Mutations in a minibinder against a putative restriction endonuclease domain-containing protein from Microseira wollei

Target sequence: MLVGTNFGIGAIVEDNLVIKAPDWFYVRSVLPTNPPNQTRRSYTPNLQGEVTAIVMEFLSETEGGEYSIKSKYPPGKWYYYERILQVPNYAIFALDAGWLELYQLDDGGRYQLQ

Starting binder sequence: DIAKALIKILKRLVKENKHPTKDDIKEIINFIVFALHEKYSNEDDFIKDLLKAFKLLFKFLKKFFNDKDGDGAFILEELFDILNQ

Co-folded model of the target and the binder:
Amino acid sequence: MLVGTNFGIGAIVEDNLVIKAPDWFYVRSVLPTNPPNQTRRSYTPNLQGEVTAIVMEFLSETEGGEYSIKSKYPPGKWYYYERILQVPNYAIFALDAGWLELYQLDDGGRYQLQ
Amino acid sequence: DIAKALIKILKRLVKENKHPTKDDIKEIINFIVFALHEKYSNEDDFIKDLLKAFKLLFKFLKKFFNDKDGDGAFILEELFDILNQ
Repeated sequence: MLVGTNFGIGAIVEDNLVIKAPDWFYVRSVLPTNPPNQTRRSYTPNLQGEVTAIVMEFLSETEGGEYSIKSKYPPGKWYYYERILQVPNYAIFALDAGWLELYQLDDGGRYQLQ
Repeated sequence: DIAKALIKILKRLVKENKHPTKDDIKEIINFIVFALHEKYSNEDDFIKDLLKAFKLLFKFLKKFFNDKDGDGAFILEELFDILNQ
């Protein structure tokens, strides 16, 4: 398994590399680094391992970027996790307000609040 | 083991009576992942209980550190039951 903090999840979107770094993420199964024991600098789903199973963002007071559905390059975080990466579980922690939102993909590939 | 290390971290935060930082939360979440992962052979069951543990953790942190509500201790017991099943 892979647990990621402070490094990005990469994908190609309309011939451009997009990297976004969630506060925390989990992947069930990943290929070994080459060479072994090398520190990962980024994670690319479907190349280095399975689709990221859980992404977690700590809600920032400065902006609601965690909810950005911007589809034009560079895409917003919500659009990236929901539509590009298709991450099944998206958790948003509002640390200061003390609440958790959990979004899960439905059959149409859209997040629904649980 | 990993679950005991998590309990030690939570007890330290309670003793210091300081609101946990983002890094504290990430450390706690990582210990929860490692504590639960080896107990499951089915990924869907693992994810389900992991997300339940996250909800309990955050509810505990809110009650104990934000609301100063000592009843948060019951939530910690519930989280511990998940980790030790």

All structures and binding effects described here come from computation, and none was measured.

(1) The first mutant carried V33A in helix 2 of the binder, where valine had packed against target M1 and W24. The mutation was predicted to be deleterious. Alanine only grazed those residues, which suggested that it was too short to fill the nonpolar space between them. The starting design remained the incumbent.

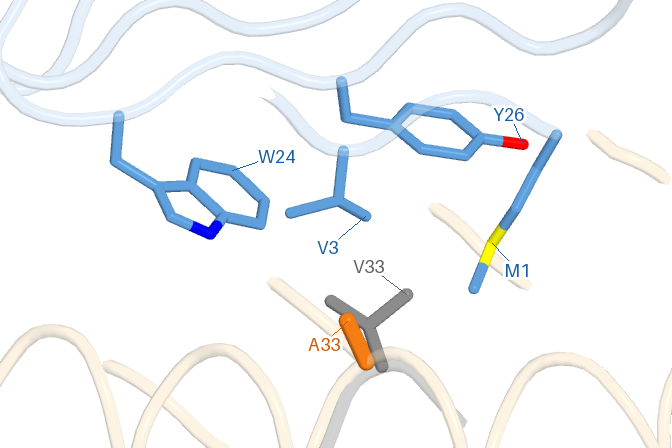
V33A near target M1, V3, W24 and Y26, with the old side chain gray, the new one orange and target residues blue. Throughout, dashed lines are the polar contacts of just the one model drawn; the text goes by what most predictions agree on, which may be fewer bonds.

(2) This mutant combined I29E in helix 2 with E43Y and K55F in helix 3. I29 had contacted target W24 and M56, E43 had hydrogen-bonded to target Y26 and lain against Y26 and R28, and K55 had rested on target L100 and L102. The set was predicted to be deleterious. E29 lost M56 and Y43 lost Y26, while F55 kept the lysine's partners. A charge on a nonpolar surface and the missing hydrogen bond were both plausible costs.

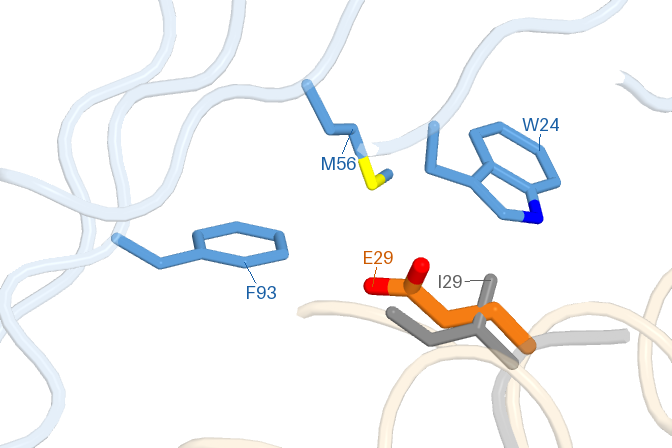
I29E beside target W24, M56 and F93.

(3) F34Q, E43D and F58L were introduced together. Binder F34 had touched target M1, E43 had engaged target Y26 and R28, and binder F58, in helix 3, had covered target F93, L95 and G98 through L100. The predicted effect was deleterious. Q34 kept M1, but L58 no longer reached L95 or L100. The shorter D43 exchanged the Y26 hydrogen bond for a salt bridge to R28 and sat near the like charge of target E50, which may have offset that gain.

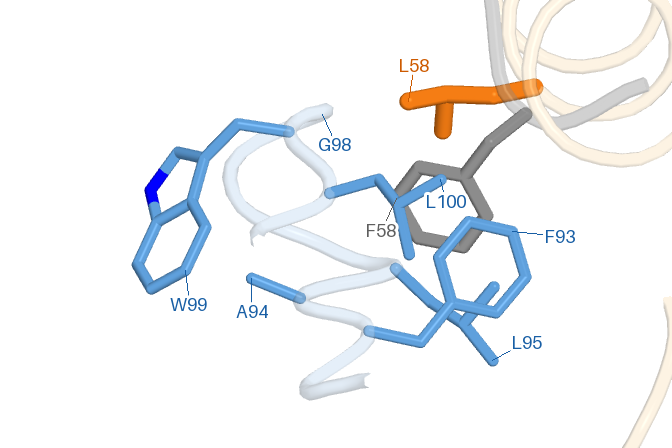
F58L among target F93, A94, L95, G98, W99 and L100.

(4) N30T altered a helix 2 residue that hydrogen-bonded to target W24, and the accompanying F65S altered a helix 3 residue with no stable target contact. The pair was predicted to be neutral and was not retained. Threonine preserved the hydrogen bond and added packing against target V3, as its hydroxyl and methyl groups would allow. S65 stayed clear of the target.

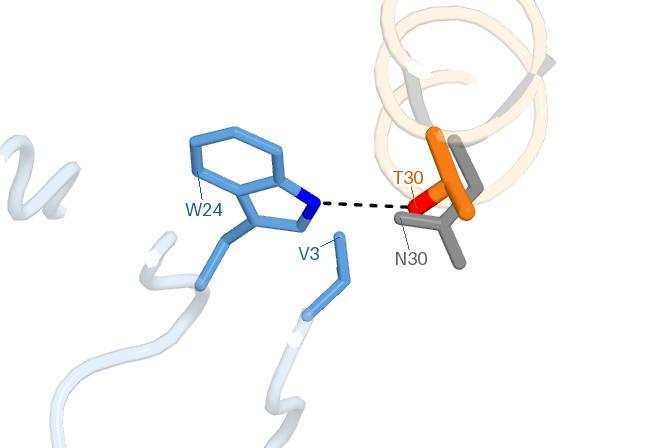
N30T next to target V3 and W24.

(5) The next mutant carried A3T in helix 1, away from the interface, and H37R in helix 2, where histidine had lain against target M1. These mutations were predicted to be beneficial, and the mutant became the incumbent. R37 kept M1 and added a hydrogen bond to target Y26, while T3 made no lasting contact. The long, polar arginine was the likelier source of the gain, although neither mutation was tested alone.

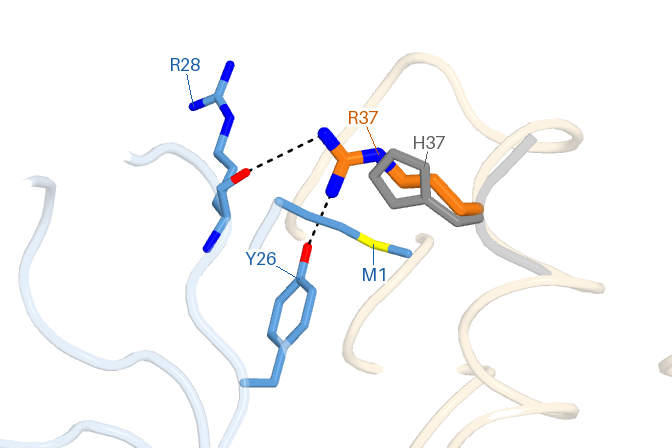
H37R with target M1, Y26 and R28.

(6) F65S was then made by itself, replacing a phenylalanine that had no persistent target contact. It was predicted to be deleterious. Serine made no contact either, but binder N66 lost a hydrogen bond to the backbone of target D96, and binder F58 shifted from target M56 toward G98 and W99. The effect seemed indirect, perhaps through the positioning of helix 3. The neutral result of mutant 4 had come with N30T and on an earlier background.

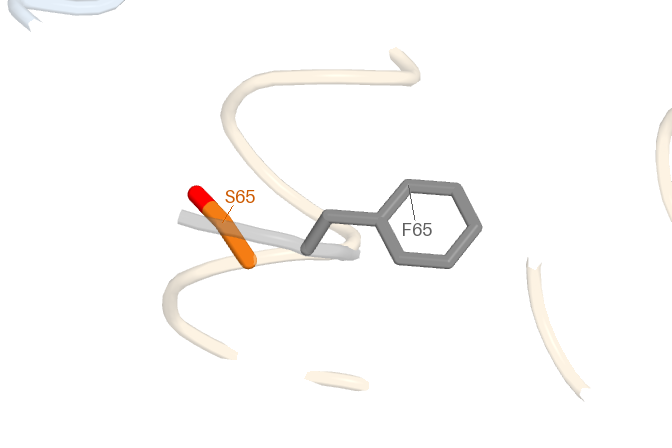
F65S, with no target residue near enough to be drawn.

(7) R37W replaced the arginine that touched target M1 and hydrogen-bonded to target Y26. The prediction was deleterious. Tryptophan packed on both residues without forming the hydrogen bond, and binder V33 lost contact with Y26. Aromatic bulk apparently could not substitute for a flexible polar side chain here.

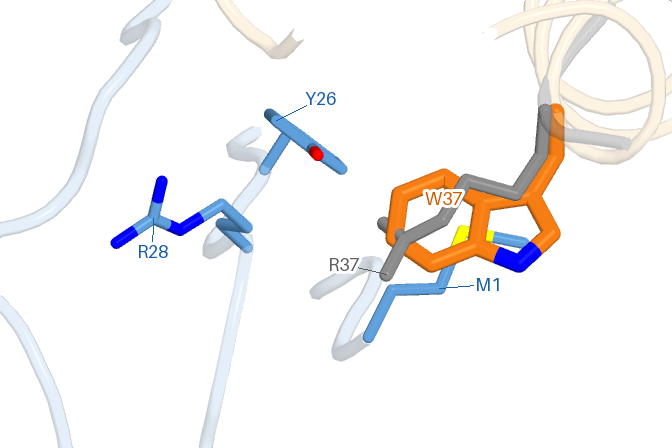
R37W alongside target M1, Y26 and R28.

(8) This mutant joined R37M, E43R and F58I. In the incumbent, R37 and E43 both hydrogen-bonded to target Y26 and touched target M1 and R28, respectively, while binder F58 lay on target M56, F93 and L100. The combination was predicted to be strongly deleterious. M37 kept only M1, R43 left the interface, possibly repelled by R28, and I58 traded M56 for target G98 and W99. Losing the hydrogen bonds to Y26 probably contributed, but the individual effects were not separated.

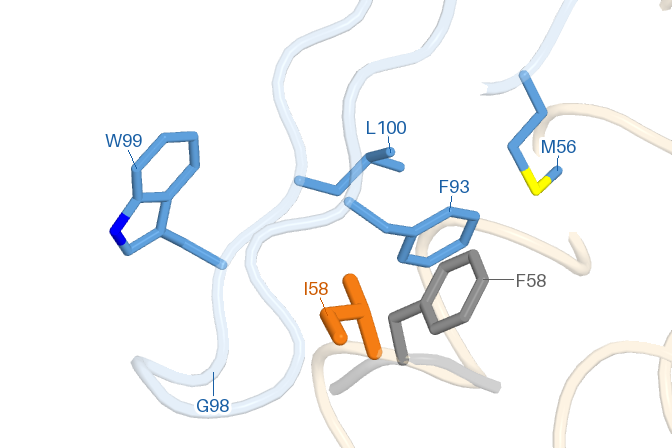
F58I against target M56, F93, G98, W99 and L100.

(9) F58A removed the binder ring that packed on target M56, F93 and L100. The mutation was predicted to be beneficial and joined A3T and H37R in the incumbent. Alanine touched target F93 and W99. Elsewhere, binder H19 gained a hydrogen bond to the backbone of target L95, K22 packed on L95, and L61 reached F93. The small side chain may have let neighboring residues settle closer. Leucine and isoleucine, both larger, had been tried only alongside other mutations.

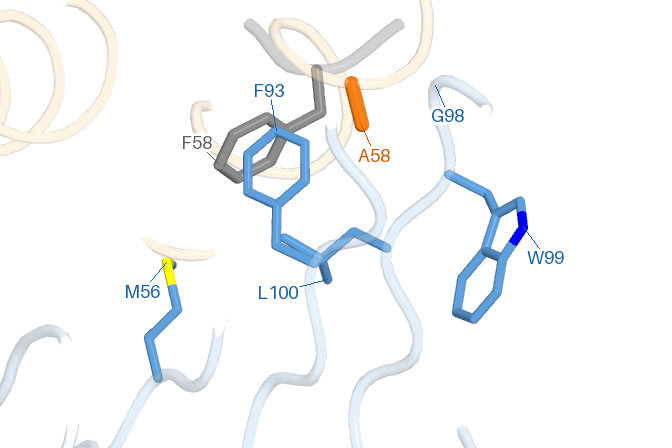
F58A facing target M56, F93, G98, W99 and L100.

(10) K55R lengthened a helix 3 side chain that rested on target L102. Its predicted effect was neutral, and the incumbent stood. Arginine kept L102 and hydrogen-bonded to the backbone of target Q114. A bond to this terminal, probably exposed residue may have been worth little in competition with water.

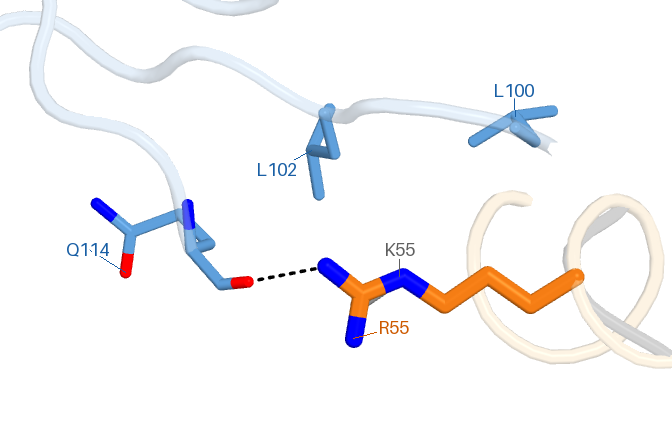
K55R near target L100, L102 and Q114.

(11) K22R, V33Y and K55P were combined. K22, in helix 2, had contacted target F58 and L95, V33 had contacted target M1, W24 and Y26, and K55 had touched target L102. A strongly deleterious effect was predicted. R22 gained a salt bridge to target D23 but left L95, Y33 exchanged M1 for target V3, and P55 only brushed target L100. Binder H19 also lost its hydrogen bond to L95. Proline may have distorted helix 3, and tyrosine may have crowded the valine's site.

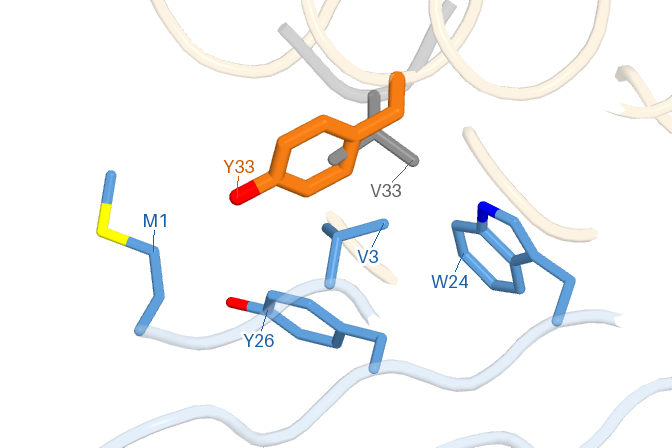
V33Y amid target M1, V3, W24 and Y26.

(12) The next mutant carried V33W, F46V and K59L. V33 had packed on target M1, W24 and Y26, F46 in helix 3 had packed on Y26, and K59 had only skimmed target G98. This set, too, was predicted to be strongly deleterious. W33 added target V3, but V46 lost the target and L59 remained marginal. Binder F34 lost M1, and R37 lost its hydrogen bond to Y26. An oversized residue at 33 and an undersized one at 46 could each have disturbed the fit around Y26.

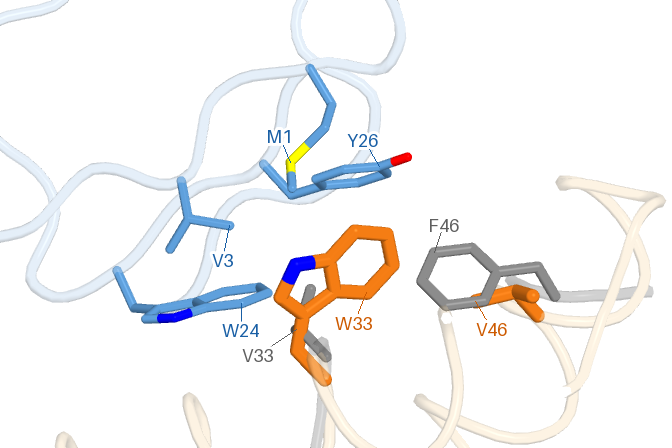
V33W and F46V with target M1, V3, W24 and Y26.

(13) I29N placed an amide where isoleucine had packed against target W24 and M56. It was predicted to be deleterious. Asparagine kept W24 but lost M56, as glutamate had in mutant 2. On this background, a polar residue seemed to leave the nonpolar patch poorly covered.

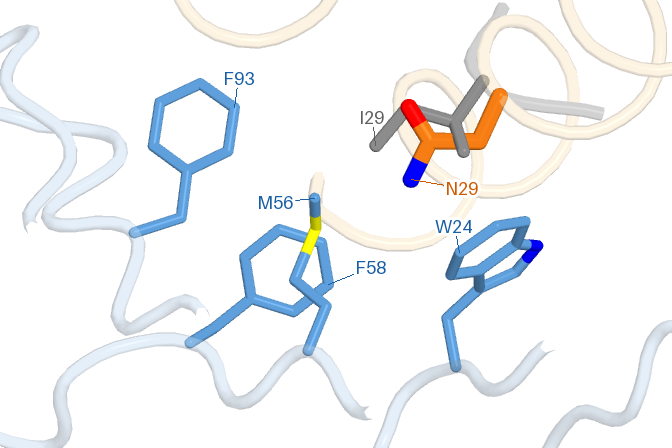
I29N beside target W24, M56, F58 and F93.

(14) K26R, R37I and F46Y were made together. K26, in helix 2, had formed a salt bridge with target D23 and packed on target F58. R37 had touched target M1 and hydrogen-bonded to target Y26, on which F46 also lay. The mutant was predicted to be strongly deleterious. R26 kept the salt bridge and added target T5 and a hydrogen bond to the D23 backbone. Y46 hydrogen-bonded to Y26, but I37 could not, and binder E43 lost both Y26 and target R28. Rearrangement around Y26 was a plausible cause.

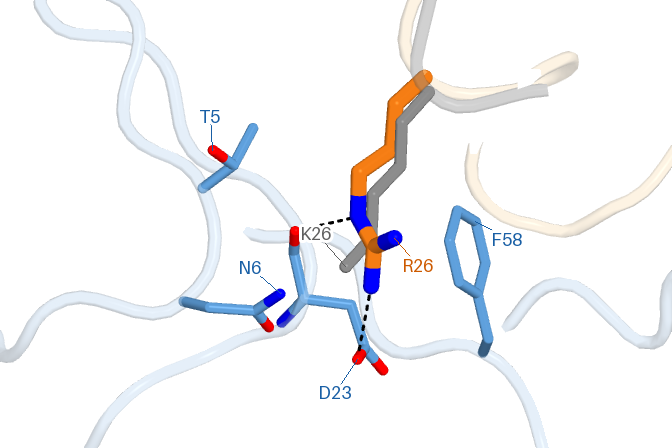
K26R with target T5, N6, D23 and F58.

(15) K26R was next paired with K55R, replacing the lysine at target D23 and F58 and the lysine on target L102. The prediction was neutral, so neither was kept. R26 retained the salt bridge and touched target T5, and R55 again bonded to the backbone of target Q114. Arginine thus appeared tolerated at both positions, pointing to R37I or F46Y as the main cost in mutant 14.

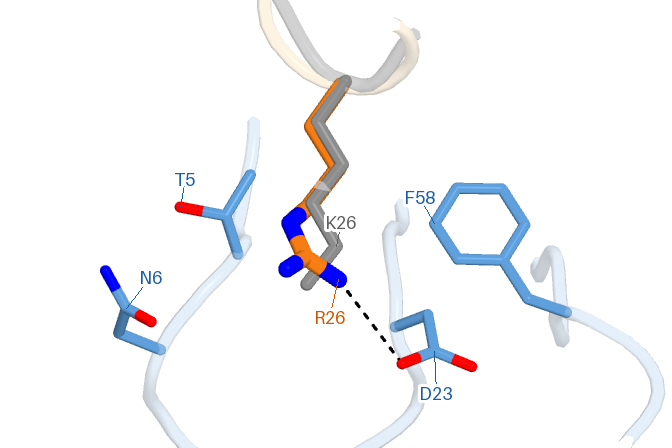
K26R next to target T5, N6, D23 and F58.

(16) This mutant carried K22R, E43H and L51F. K22 had lain on target F58 and L95, E43 had engaged target Y26 and R28, and L51, in helix 3, had packed on target I54, N89 and L102. Together they were predicted to be neutral, leaving the incumbent unchanged. R22 added a hydrogen bond to the backbone of target L59, and F51 extended to target A91, while H43 lost the Y26 hydrogen bond. Gains and losses may have canceled, or all may have been small.

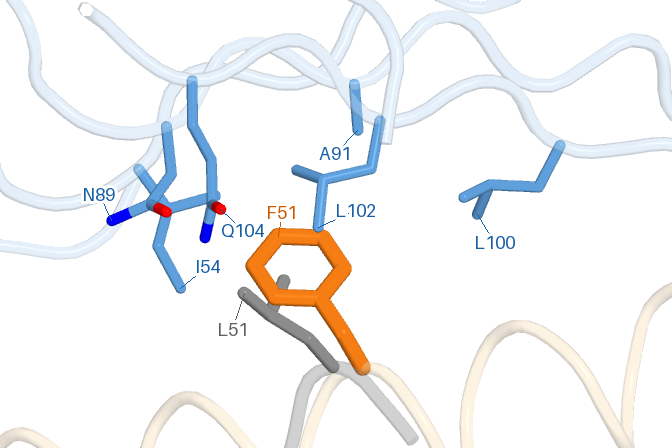
L51F among target I54, N89, A91, L100, L102 and Q104.

(17) I25A, I29N and N30T all fell in helix 2. I25 had packed on target F58 and L95, I29 had packed on target W24 and M56, and N30 had hydrogen-bonded to W24. The combination was predicted to be beneficial and became the incumbent. A25 kept the isoleucine's partners, and T30 kept the hydrogen bond while adding target V3. Unlike in mutant 13, N29 reached M56 as well as W24. Binder V33, L50 and L61 gained target V3, I54 and L95, respectively, although K22 lost L95. Less bulk at 25 may have let the helix seat closer and accommodate asparagine, but no single mutation could be credited.

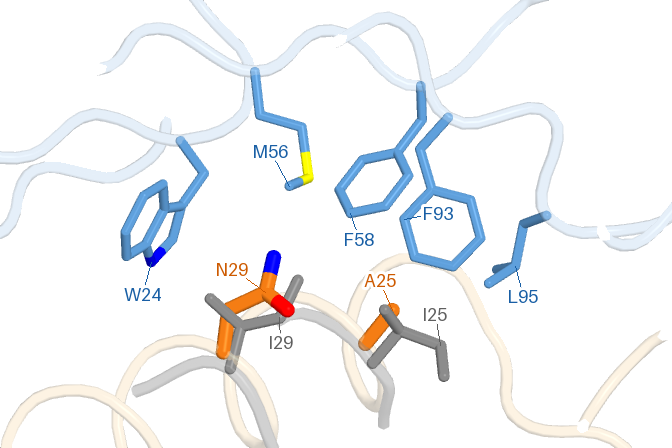
I29N and I25A against target W24, M56, F58, F93 and L95.

(18) L51Q replaced the leucine that packed on target I54, N89 and L102. It was predicted to be neutral and was not adopted. Glutamine kept L102 and hydrogen-bonded to N89 but lost I54, apparently an even exchange at a partly polar site.

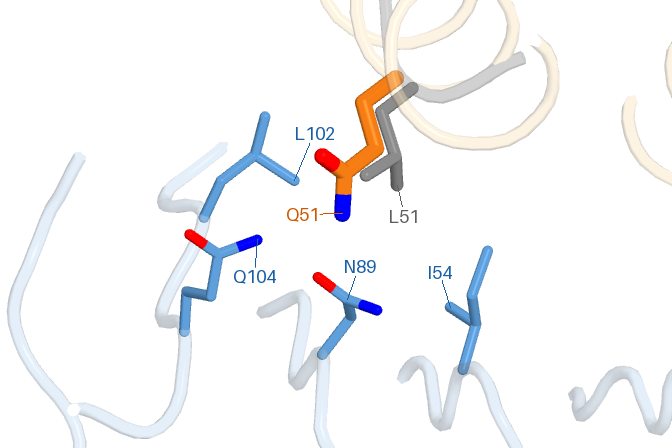
L51Q near target I54, N89, L102 and Q104.

The best design was mutant 17, which carried A3T, I25A, I29N, N30T, H37R and F58A. It was predicted to bind far better than the starting design, with a confidently modelled interface.

Final binder sequence: DITKALIKILKRLVKENKHPTKDDAKEINTFIVFALREKYSNEDDFIKDLLKAFKLLAKFLKKFFNDKDGDGAFILEELFDILNQ

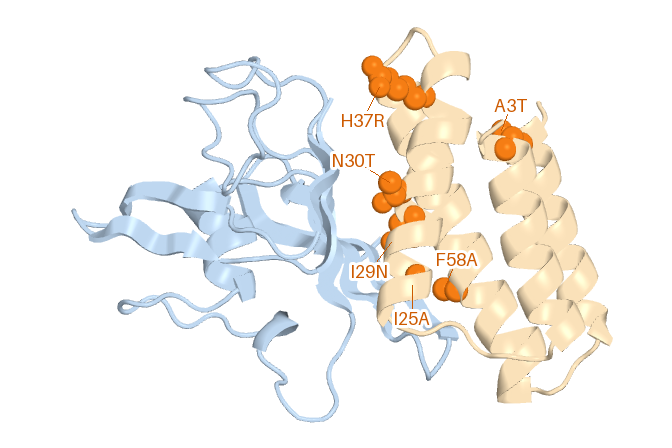
The final complex, with the target pale blue, the binder pale orange and side chains that differ from the start shown as orange spheres.

Overall, the predictions favored binder helices 2 and 3 lying closely on the target's largely nonpolar strands. Around target M1, V3, W24 and Y26, they favored a mid-sized hydrophobic residue at binder position 33, a hydrogen-bonding residue at 30, phenylalanine at 46 and glutamate at 43. Arginine was preferred at 37, although its hydrogen bond to Y26 was absent from the final model. Binder F54 covered target W24 and M56 but was never varied, and either lysine or arginine at 26 could pair with target D23.

Near target F58, F93 and L95, the predictions favored alanine at binder position 58, and alanine at 25 as part of a set with N29 and T30. Positions 51 and 55 tolerated glutamine and arginine, respectively, without predicted gain. The mutations to avoid were alanine at 33, tryptophan at 37, serine at 65 and an unaccompanied asparagine at 29. Large aromatics at 33, proline at 55, arginine at 43 and valine or tyrosine at 46 were also suspect, although they appeared only in combinations.